User: The target is the transcriptional regulatory protein ComA from Bacilli: MESMISQDDPLSPQEKRILLGKSNQDIADTLYLSNGAVRNYTSSIFNKLSANNRVEAARIAKDKGWL

The starting antibody Fv, with heavy (HC) and light (LC) chains each numbered sequentially, is: VH: QVQLVQSGAEVKKPGSSVKVSCKASGGSFTRAPIHWVRQAPGQGLEWIGRINLLLDTTNYNQKFKGRATITADKSTSTAYMELSSLRSEDTAVYYCARFGVEPDVGFAYWGQGTLVTVSS VL: QIQLTQSPSSLSASVGDRVTITCSASSSVFNMYWYQQKPGKAPKAWIYYTDNLASGVPSRFSGSGSGTDYTLTISSLQPEDFATYYCQQNGGTSHTFGGGTKVEIK

Backbone model:
């Protein structure tokens, strides 16, 4: 049975890899995704974390222990 | 299926406050932010603010800072929006709304709306 | 705060017409969302992430755009499409709706 700590984490493993990327193009190349897909994942992450940009989203996730 | 049920219509005098409730069911209450949006008669949609229960944060449209307060009670799965110092231009239908999760399709879930009428 | 300007504010069109609604942002945004609203009802999610149709939305609808300029297009207007359409941006901590475009039957 999975511990309850992971149940509060809103980020999937792929969302975490996307959040740690340097740029949309680098993420697309590294993860074999289209630029459109990266943009859509990024928008979903920003909405989940109520963040305005990647730097802020990464900081929030790190502060919560999700990264 | 996620459902959002709001409190009933209210008639208020200028200068008073109103608190509208939004009870969520059919999904995880804390997994997505709860937003408040209003629509004055014959007018467009206006975002008021949101509460993110995963982060324990609130954010407000600058227009409503100082007058709007968004809170939630996790034990009853209910969000609240209180608007103080009411004016006649605050007459509107107030909606709670929520993003769809997986996939995030924007505001996929809306309450039925609560009409707040401000008149002297 | 980003402002969204929709154009036109209203239009009259005939069944079968191609309709294009524009939404311009005061500064660059990441994606655009669109909602359909009929009188007396809450808005419905219609297009998300600029060009993805929400569940149940007919394929005659499409979205496009990037940066500051976005569009919603109806390739062949149908009677059930007469409604008001709103664009919306999600800035994470700030959200903004356009003023709406009312589509009326001619």
């Amino acid at each position: 049975m999975e511990s309850m700590i992971s149940q509060d984490d809103p980020l999937s493993p792929q969302e975490k890899r996307i959040l740690l990327g340097k740029s949309n193009q680098d993420i697309a190349d590294t993860l074999y995704l289209s630029n459109g897909a990266v943009r859509n994942y990024t928008s979903s992450i920003f909405n989940k974390l109520s963040a305005n940009n990647r730097v802020e989203a990464a900081r929030i996730a790190k502060d919560k222990g999700w990264l | 299926q996620v459902q959002l049920v709001q409190s009933g219509a209210e008639v208020k005098k200028p200068g008073s406050s109103v608190k509208v409730s939004c009870k969520a069911s059919g999904g995880s209450f804390t997994r997505a932010p709860i937003h408040w949006v209003r629509q004055a008669p014959g007018q467009g949609l206006e975002w008021i603010g949101r509460i993110n229960l995963l982060l324990d944060t609130t954010n407000y449209n600058q227009k409503f800072k100082g007058r709007a307060t968004i809170t939630a009670d996790k034990s009853t799965s209910t969000a609240y929006m209180e608007l103080s110092s009411l004016r006649s231009e605050d007459t509107a239908v107030y909606y709670c709304a929520r993003f769809g999760v997986e996939p995030d399709v924007g505001f996929a879930y809306w309450g039925q709306g609560t009409l707040v009428t401000v008149s002297s | 705060q980003i402002q969204l300007t929709q154009s036109p504010s209203s239009l009259s069109a005939s069944v079968g017409d191609r309709v294009t609604i524009t939404c311009s942002a005061s500064s660059s945004v990441f994606n655009m969302y669109w909602y359909q609203q009929k009188p007396g009802k809450a808005p419905k999610a219609w297009i998300y992430y600029t060009d993805n149709l929400a569940s149940g939305v007919p394929s005659r609808f499409s979205g496009s755009g990037s940066g500051t300029d976005y569009t919603l297009t109806i390739s062949s207007l149908q009677p059930e499409d007469f409604a008001t359409y709103y664009c919306q941006q999600n800035g994470g901590t700030s959200h903004t709706f356009g003023g709406g475009t009312k589509v009326e039957i001619k």

Reply: All structures and binding effects here are inferred by computation, not observed.

User: What does HC p.Arg31Thr + LC p.Asn90His do?

Reply: HC Arg31 grazes target Asp8 and Asp9, and LC Asn90 grazes target Asn47. The variant ranks worse than the start, which stays. No reliable binding pose emerges, so contacts cannot explain the drop.

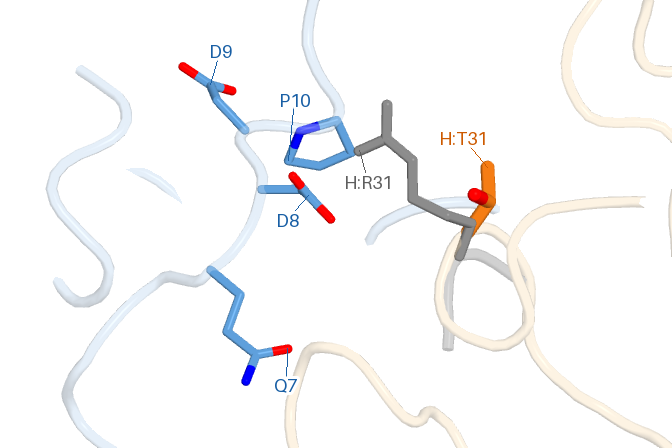
HC p.Arg31Thr, old side chain gray and new orange, beside target Asp8 and Asp9 in blue. Dashes in these pictures mark polar contacts in a single prediction; a bond that most other predictions lack is treated as absent in the text.

User: And LC p.Phe30Leu + LC p.Tyr49Gln?

Reply: LC Phe30 rests on target Arg39 and Thr42, and LC Tyr49 on target Asn40 and Ser43. This pair ranks far better and becomes the best design so far. LC Leu30 keeps the old contacts, adds target Ser43 and Phe46, and hydrogen-bonds through its backbone to Arg39. LC Gln49 bonds to the backbone of target Asn40, while HC Glu102 gains a salt bridge to target Lys48. Slimmer side chains may let this helix settle closer.

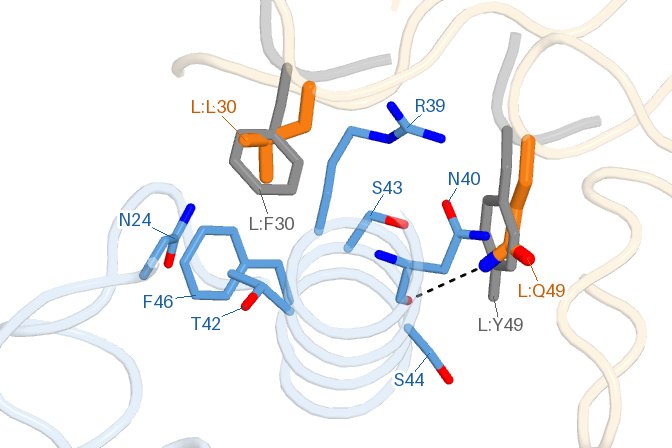
LC p.Phe30Leu + LC p.Tyr49Gln with target Arg39, Asn40, Ser43 and Phe46.

User: Building on that, what about HC p.Phe99Asp + HC p.Glu102Asp?

Reply: HC Phe99 lies against target Asn47, and HC Glu102 pairs with target Lys48. The result ranks better, so both edits carry forward. HC Asp99 has no stable contact, and HC Asp102 keeps the salt bridge but approaches the like-charged target Glu15. These contacts leave the gain unexplained.

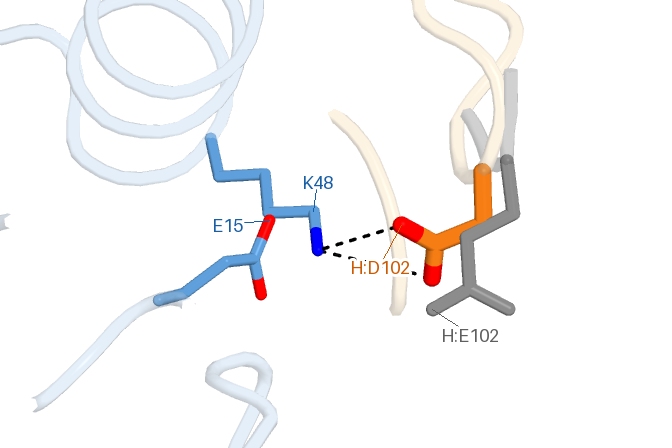
HC p.Glu102Asp with target Glu15 and Lys48.

User: How does HC p.Asn52Gln + HC p.Leu54Tyr fare?

Reply: HC Asn52 hydrogen-bonds to target Ser50 and the Lys48 backbone, while HC Leu54 covers target Pro10. The ranking hardly moves, and neither edit is kept. HC Gln52 preserves the bonds, and HC Tyr54 also reaches target Asp8, Lys48 and Trp66. Contacts lost elsewhere, at target Ile60, Ala51 and Asn52, may offset that.

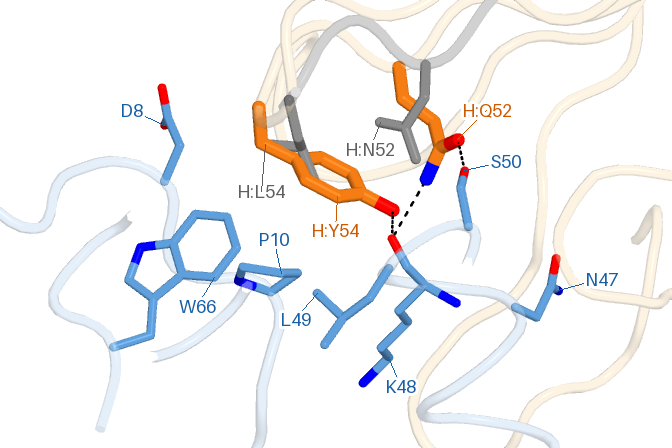
HC p.Asn52Gln + HC p.Leu54Tyr with target Pro10, Lys48, Ser50 and Trp66.

User: What about LC p.Asn90Gln alone?

Reply: LC Asn90 only brushes target Asn47. The edit ranks far worse than the best design so far, and no dependable pose is found. Histidine here also accompanies a drop, so the position may lack room for anything larger.

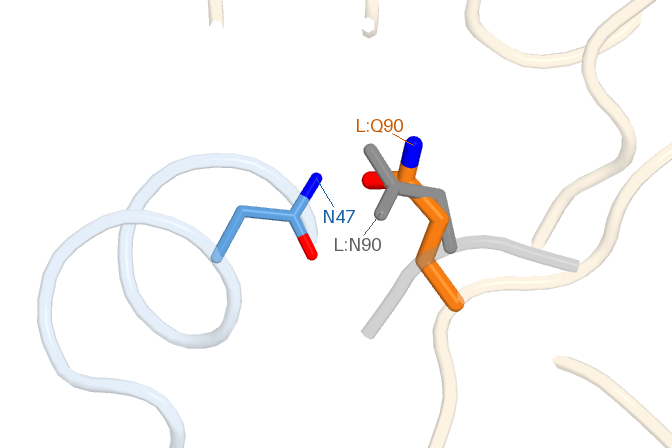
LC p.Asn90Gln, overlaid on the earlier pose, near target Asn47.

User: And HC p.Leu55Thr + HC p.Asp102Tyr?

Reply: HC Leu55 nestles among target Leu49, Ile60, Lys64 and Trp66, and HC Asp102 pairs with target Lys48. Together the edits rank far worse, leaving the pose uncertain. A smaller, polar residue probably suits that largely hydrophobic patch poorly, and tyrosine cannot form the salt bridge. Either could be responsible.

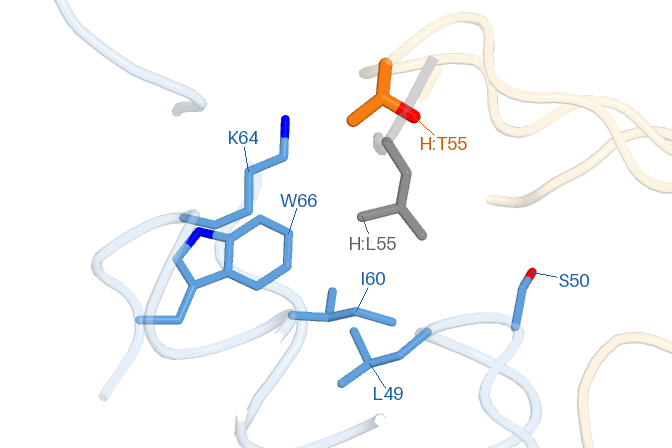
HC p.Leu55Thr, overlaid on the earlier pose, with target Leu49, Ile60, Lys64 and Trp66.

User: What happens with HC p.Thr30Lys?

Reply: HC Thr30 has no lasting contact with the target. The variant ranks about the same and is not kept. HC Lys30 forms a salt bridge with target Asp8, perhaps too exposed to water to add much.

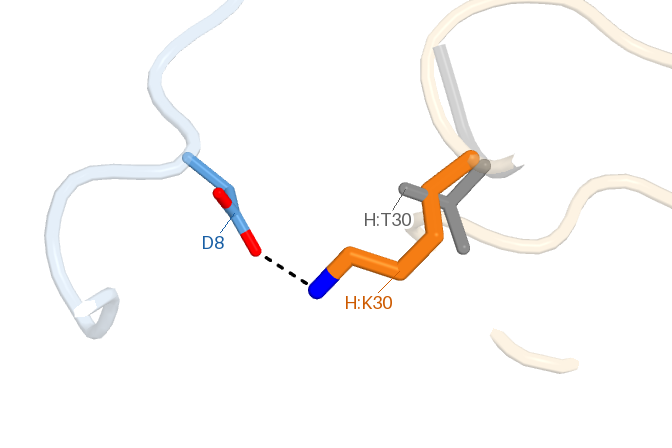
HC p.Thr30Lys with target Asp8.

User: How about HC p.Arg50Ser + LC p.Thr93His?

Reply: HC Arg50 hydrogen-bonds to target Ser50, and LC Thr93 bonds to target Asn52 through both backbone and side chain. This round ranks far worse, with no trustworthy pose. Serine probably lacks arginine's reach, and histidine may not fit where threonine does.

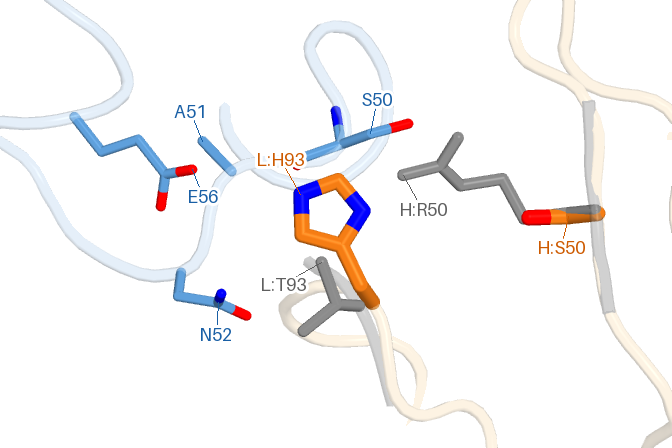
HC p.Arg50Ser + LC p.Thr93His, overlaid on the earlier pose, with target Ser50 and Asn52.

User: What does HC p.Asp102Glu + LC p.Gly92Gln give?

Reply: HC Asp102 pairs with target Lys48, and LC Gly92 bonds backbone to backbone with target Ala51. The combination ranks far worse. HC Glu102 makes no stable contact, and LC Gln92 merely skims target Asn52. Glutamate does form the salt bridge in an earlier design, so losing glycine is the likelier cause, though that edit is not isolated.

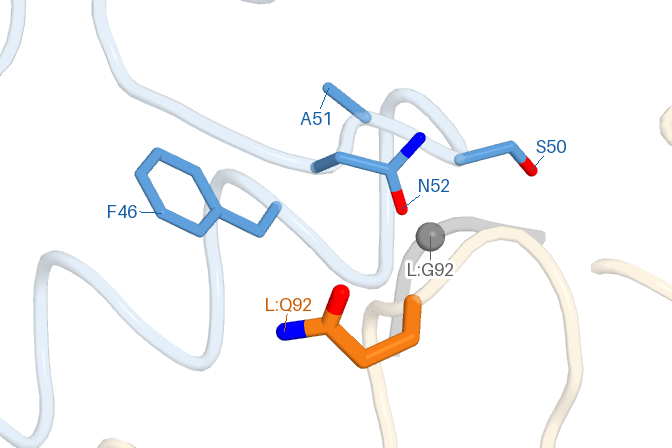
LC p.Gly92Gln with target Phe46, Ser50, Ala51 and Asn52.

User: And HC p.Asn52Glu + LC p.Gly92Met?

Reply: HC Asn52 bonds to target Lys48 and Ser50, and LC Gly92 to target Ala51. These edits rank far worse, and the complex cannot be modelled with confidence. Glutamate's side chain cannot donate a hydrogen bond to a backbone carbonyl as asparagine and glutamine can, which may matter here. Methionine may also crowd the target loop.

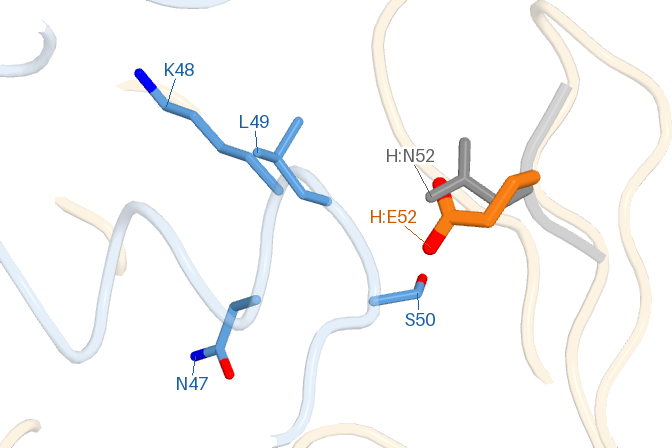
HC p.Asn52Glu, overlaid on the earlier pose, with target Lys48 and Ser50.

User: What about HC p.Arg50Ser + LC p.Gly92Asp?

Reply: HC Arg50 and LC Gly92 hold the neighbouring target residues Ser50 and Ala51. Replacing both ranks far worse and yields no reliable pose. The edits plausibly loosen the same loop from both chains.

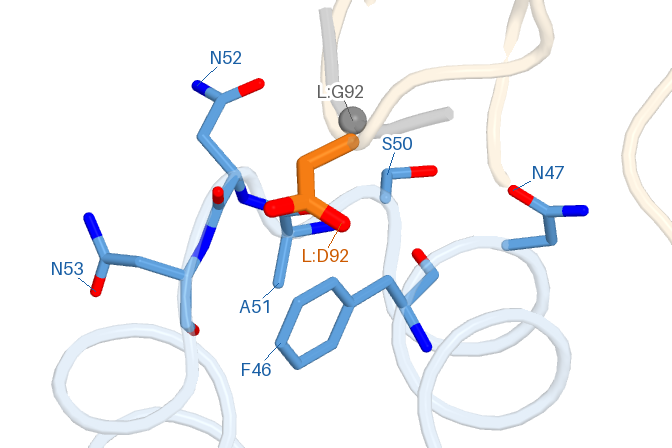
LC p.Gly92Asp, overlaid on the earlier pose, with target Ser50, Ala51 and Asn52.

User: How does HC p.Leu54Asp + HC p.Asp104His do?

Reply: HC Leu54 covers target Pro10, while HC Asp104 lies against target Ser44 and Asn47, hydrogen-bonding to the latter. The variant ranks far worse. HC His104 keeps those contacts, but HC Asp54 only grazes target Asp8, Pro10, Lys64 and Trp66. HC Val101 also leaves target Lys48, and LC Gly92 loses its backbone bond. A carboxylate beside a nonpolar patch and another acid is a plausible cost.

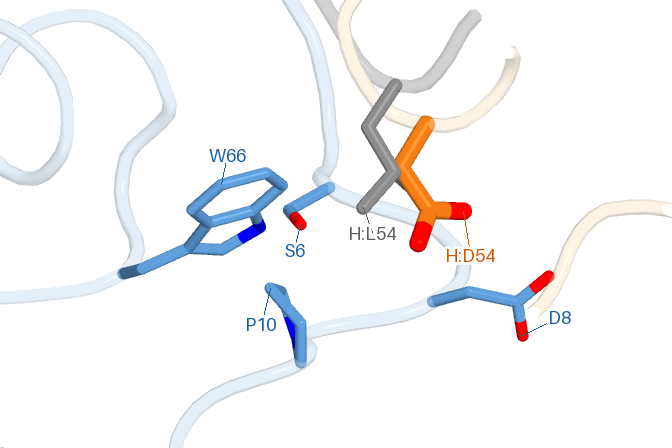
HC p.Leu54Asp with target Asp8, Pro10 and Trp66.

User: And HC p.Asp104His + LC p.Tyr33Leu?

Reply: HC Asp104 meets target Ser44 and Asn47, and LC Tyr33 lightly touches target Ser43. This ranks worse, leaving the best design so far unchanged. HC His104 stays in contact without the hydrogen bond, and LC Leu33 finds no steady partner. LC Asn31 and Gln49 lose their bonds to target Ser43 and Asn40, suggesting a looser fit along the helix.

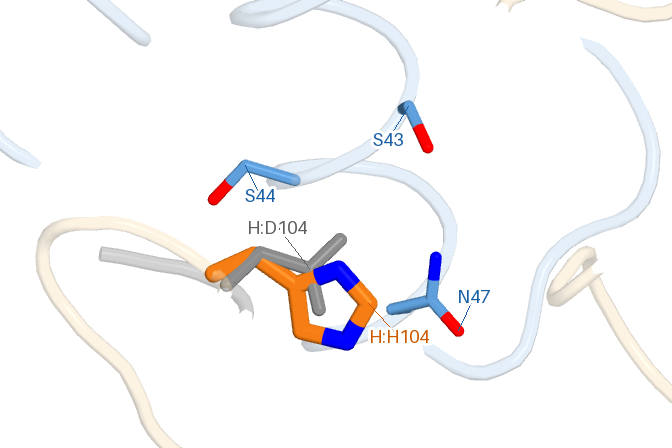
HC p.Asp104His with target Ser43, Ser44 and Asn47.

User: What comes of HC p.Arg50Leu + HC p.Leu54Ile?

Reply: HC Arg50 bonds to target Ser50, and HC Leu54 rests on target Pro10. The pair ranks far worse, without a convincing pose. Leucine cannot supply arginine's hydrogen bond, which seems the bigger change, although isoleucine's branching could also matter.

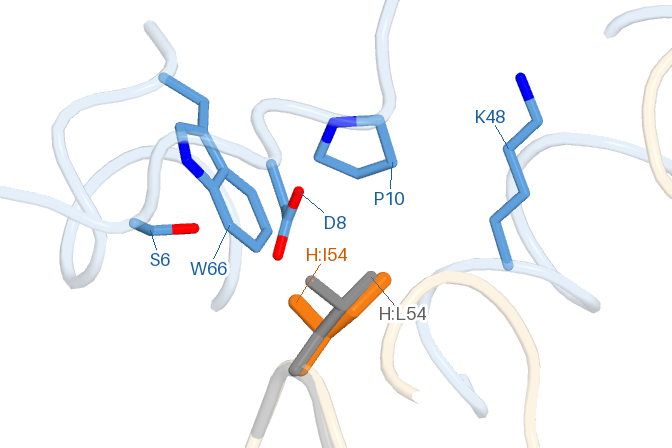
HC p.Leu54Ile, overlaid on the earlier pose, with target Pro10 and Trp66.

User: What about HC p.Pro33His?

Reply: HC Pro33 makes only glancing contact with target Asn47 and Ser50. The edit ranks better and is kept. HC His33 leans on target Lys48 and hydrogen-bonds to its backbone, which proline cannot do, probably explaining the gain. HC Arg31 now meets target Pro10, LC Gln49 bonds to target Ser44, and HC Asp102 clears target Glu15, although HC Asp104 loses its bond to target Asn47.

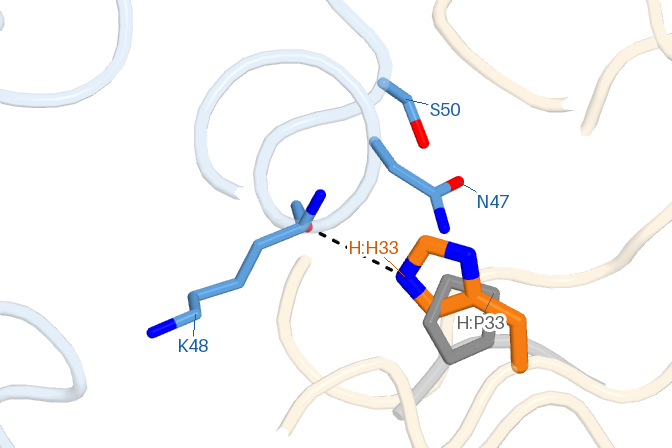
HC p.Pro33His with target Asn47, Lys48 and Ser50.

User: And LC p.Gly92Tyr + LC p.Thr93Gln?

Reply: LC Gly92 now brushes target Phe46, Asn47 and Ser50 through Asn52, and LC Thr93 bonds to target Asn52. Against the best design so far, this ranks far worse, and its pose is unresolved. Tyrosine probably needs more room than is available, and glutamine may disturb the bonding geometry.

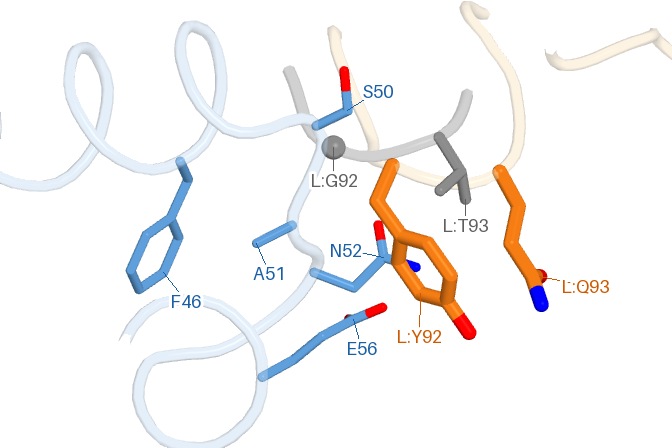
LC p.Gly92Tyr + LC p.Thr93Gln, overlaid on the earlier pose, with target Phe46, Ala51 and Asn52.

User: Which design is best overall, and what does this target want?

Reply: The best carries HC p.Pro33His + HC p.Phe99Asp + HC p.Glu102Asp + LC p.Phe30Leu + LC p.Tyr49Gln. It ranks far better than the start, with a confidently predicted interface: VH: QVQLVQSGAEVKKPGSSVKVSCKASGGSFTRAHIHWVRQAPGQGLEWIGRINLLLDTTNYNQKFKGRATITADKSTSTAYMELSSLRSEDTAVYYCARDGVDPDVGFAYWGQGTLVTVSS VL: QIQLTQSPSSLSASVGDRVTITCSASSSVLNMYWYQQKPGKAPKAWIYQTDNLASGVPSRFSGSGSGTDYTLTISSLQPEDFATYYCQQNGGTSHTFGGGTKVEIK

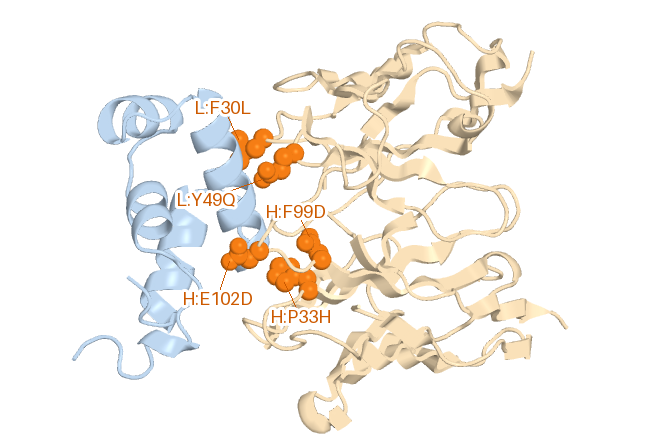
The final complex, target pale blue and binder pale orange, with side chains that differ from the start as orange spheres.

Along the target helix from Arg39 to Lys48, the predictions favor moderately sized, mostly polar side chains. LC Leu30 supplies packing, while LC Asn31, LC Gln49, HC Asp99 and HC Asp104 supply hydrogen bonds. Target Lys48 suits an acid at HC 102 for its charge, and donors at HC 33 and 52 for its backbone.

They also favor hydrophobic residues at HC 54 and 55 against target Pro10, Leu49, Ile60 and Trp66, and keeping HC Arg50, LC Gly92 and LC Thr93 beside the target loop from Ser50 to Asn52.

They argue against enlarging LC Asn90 or Gly92, shortening HC Arg50 or Leu55, and placing acids at HC 52 or 54. Except for LC Asn90, those cautions rest on paired edits, so each position's share remains uncertain.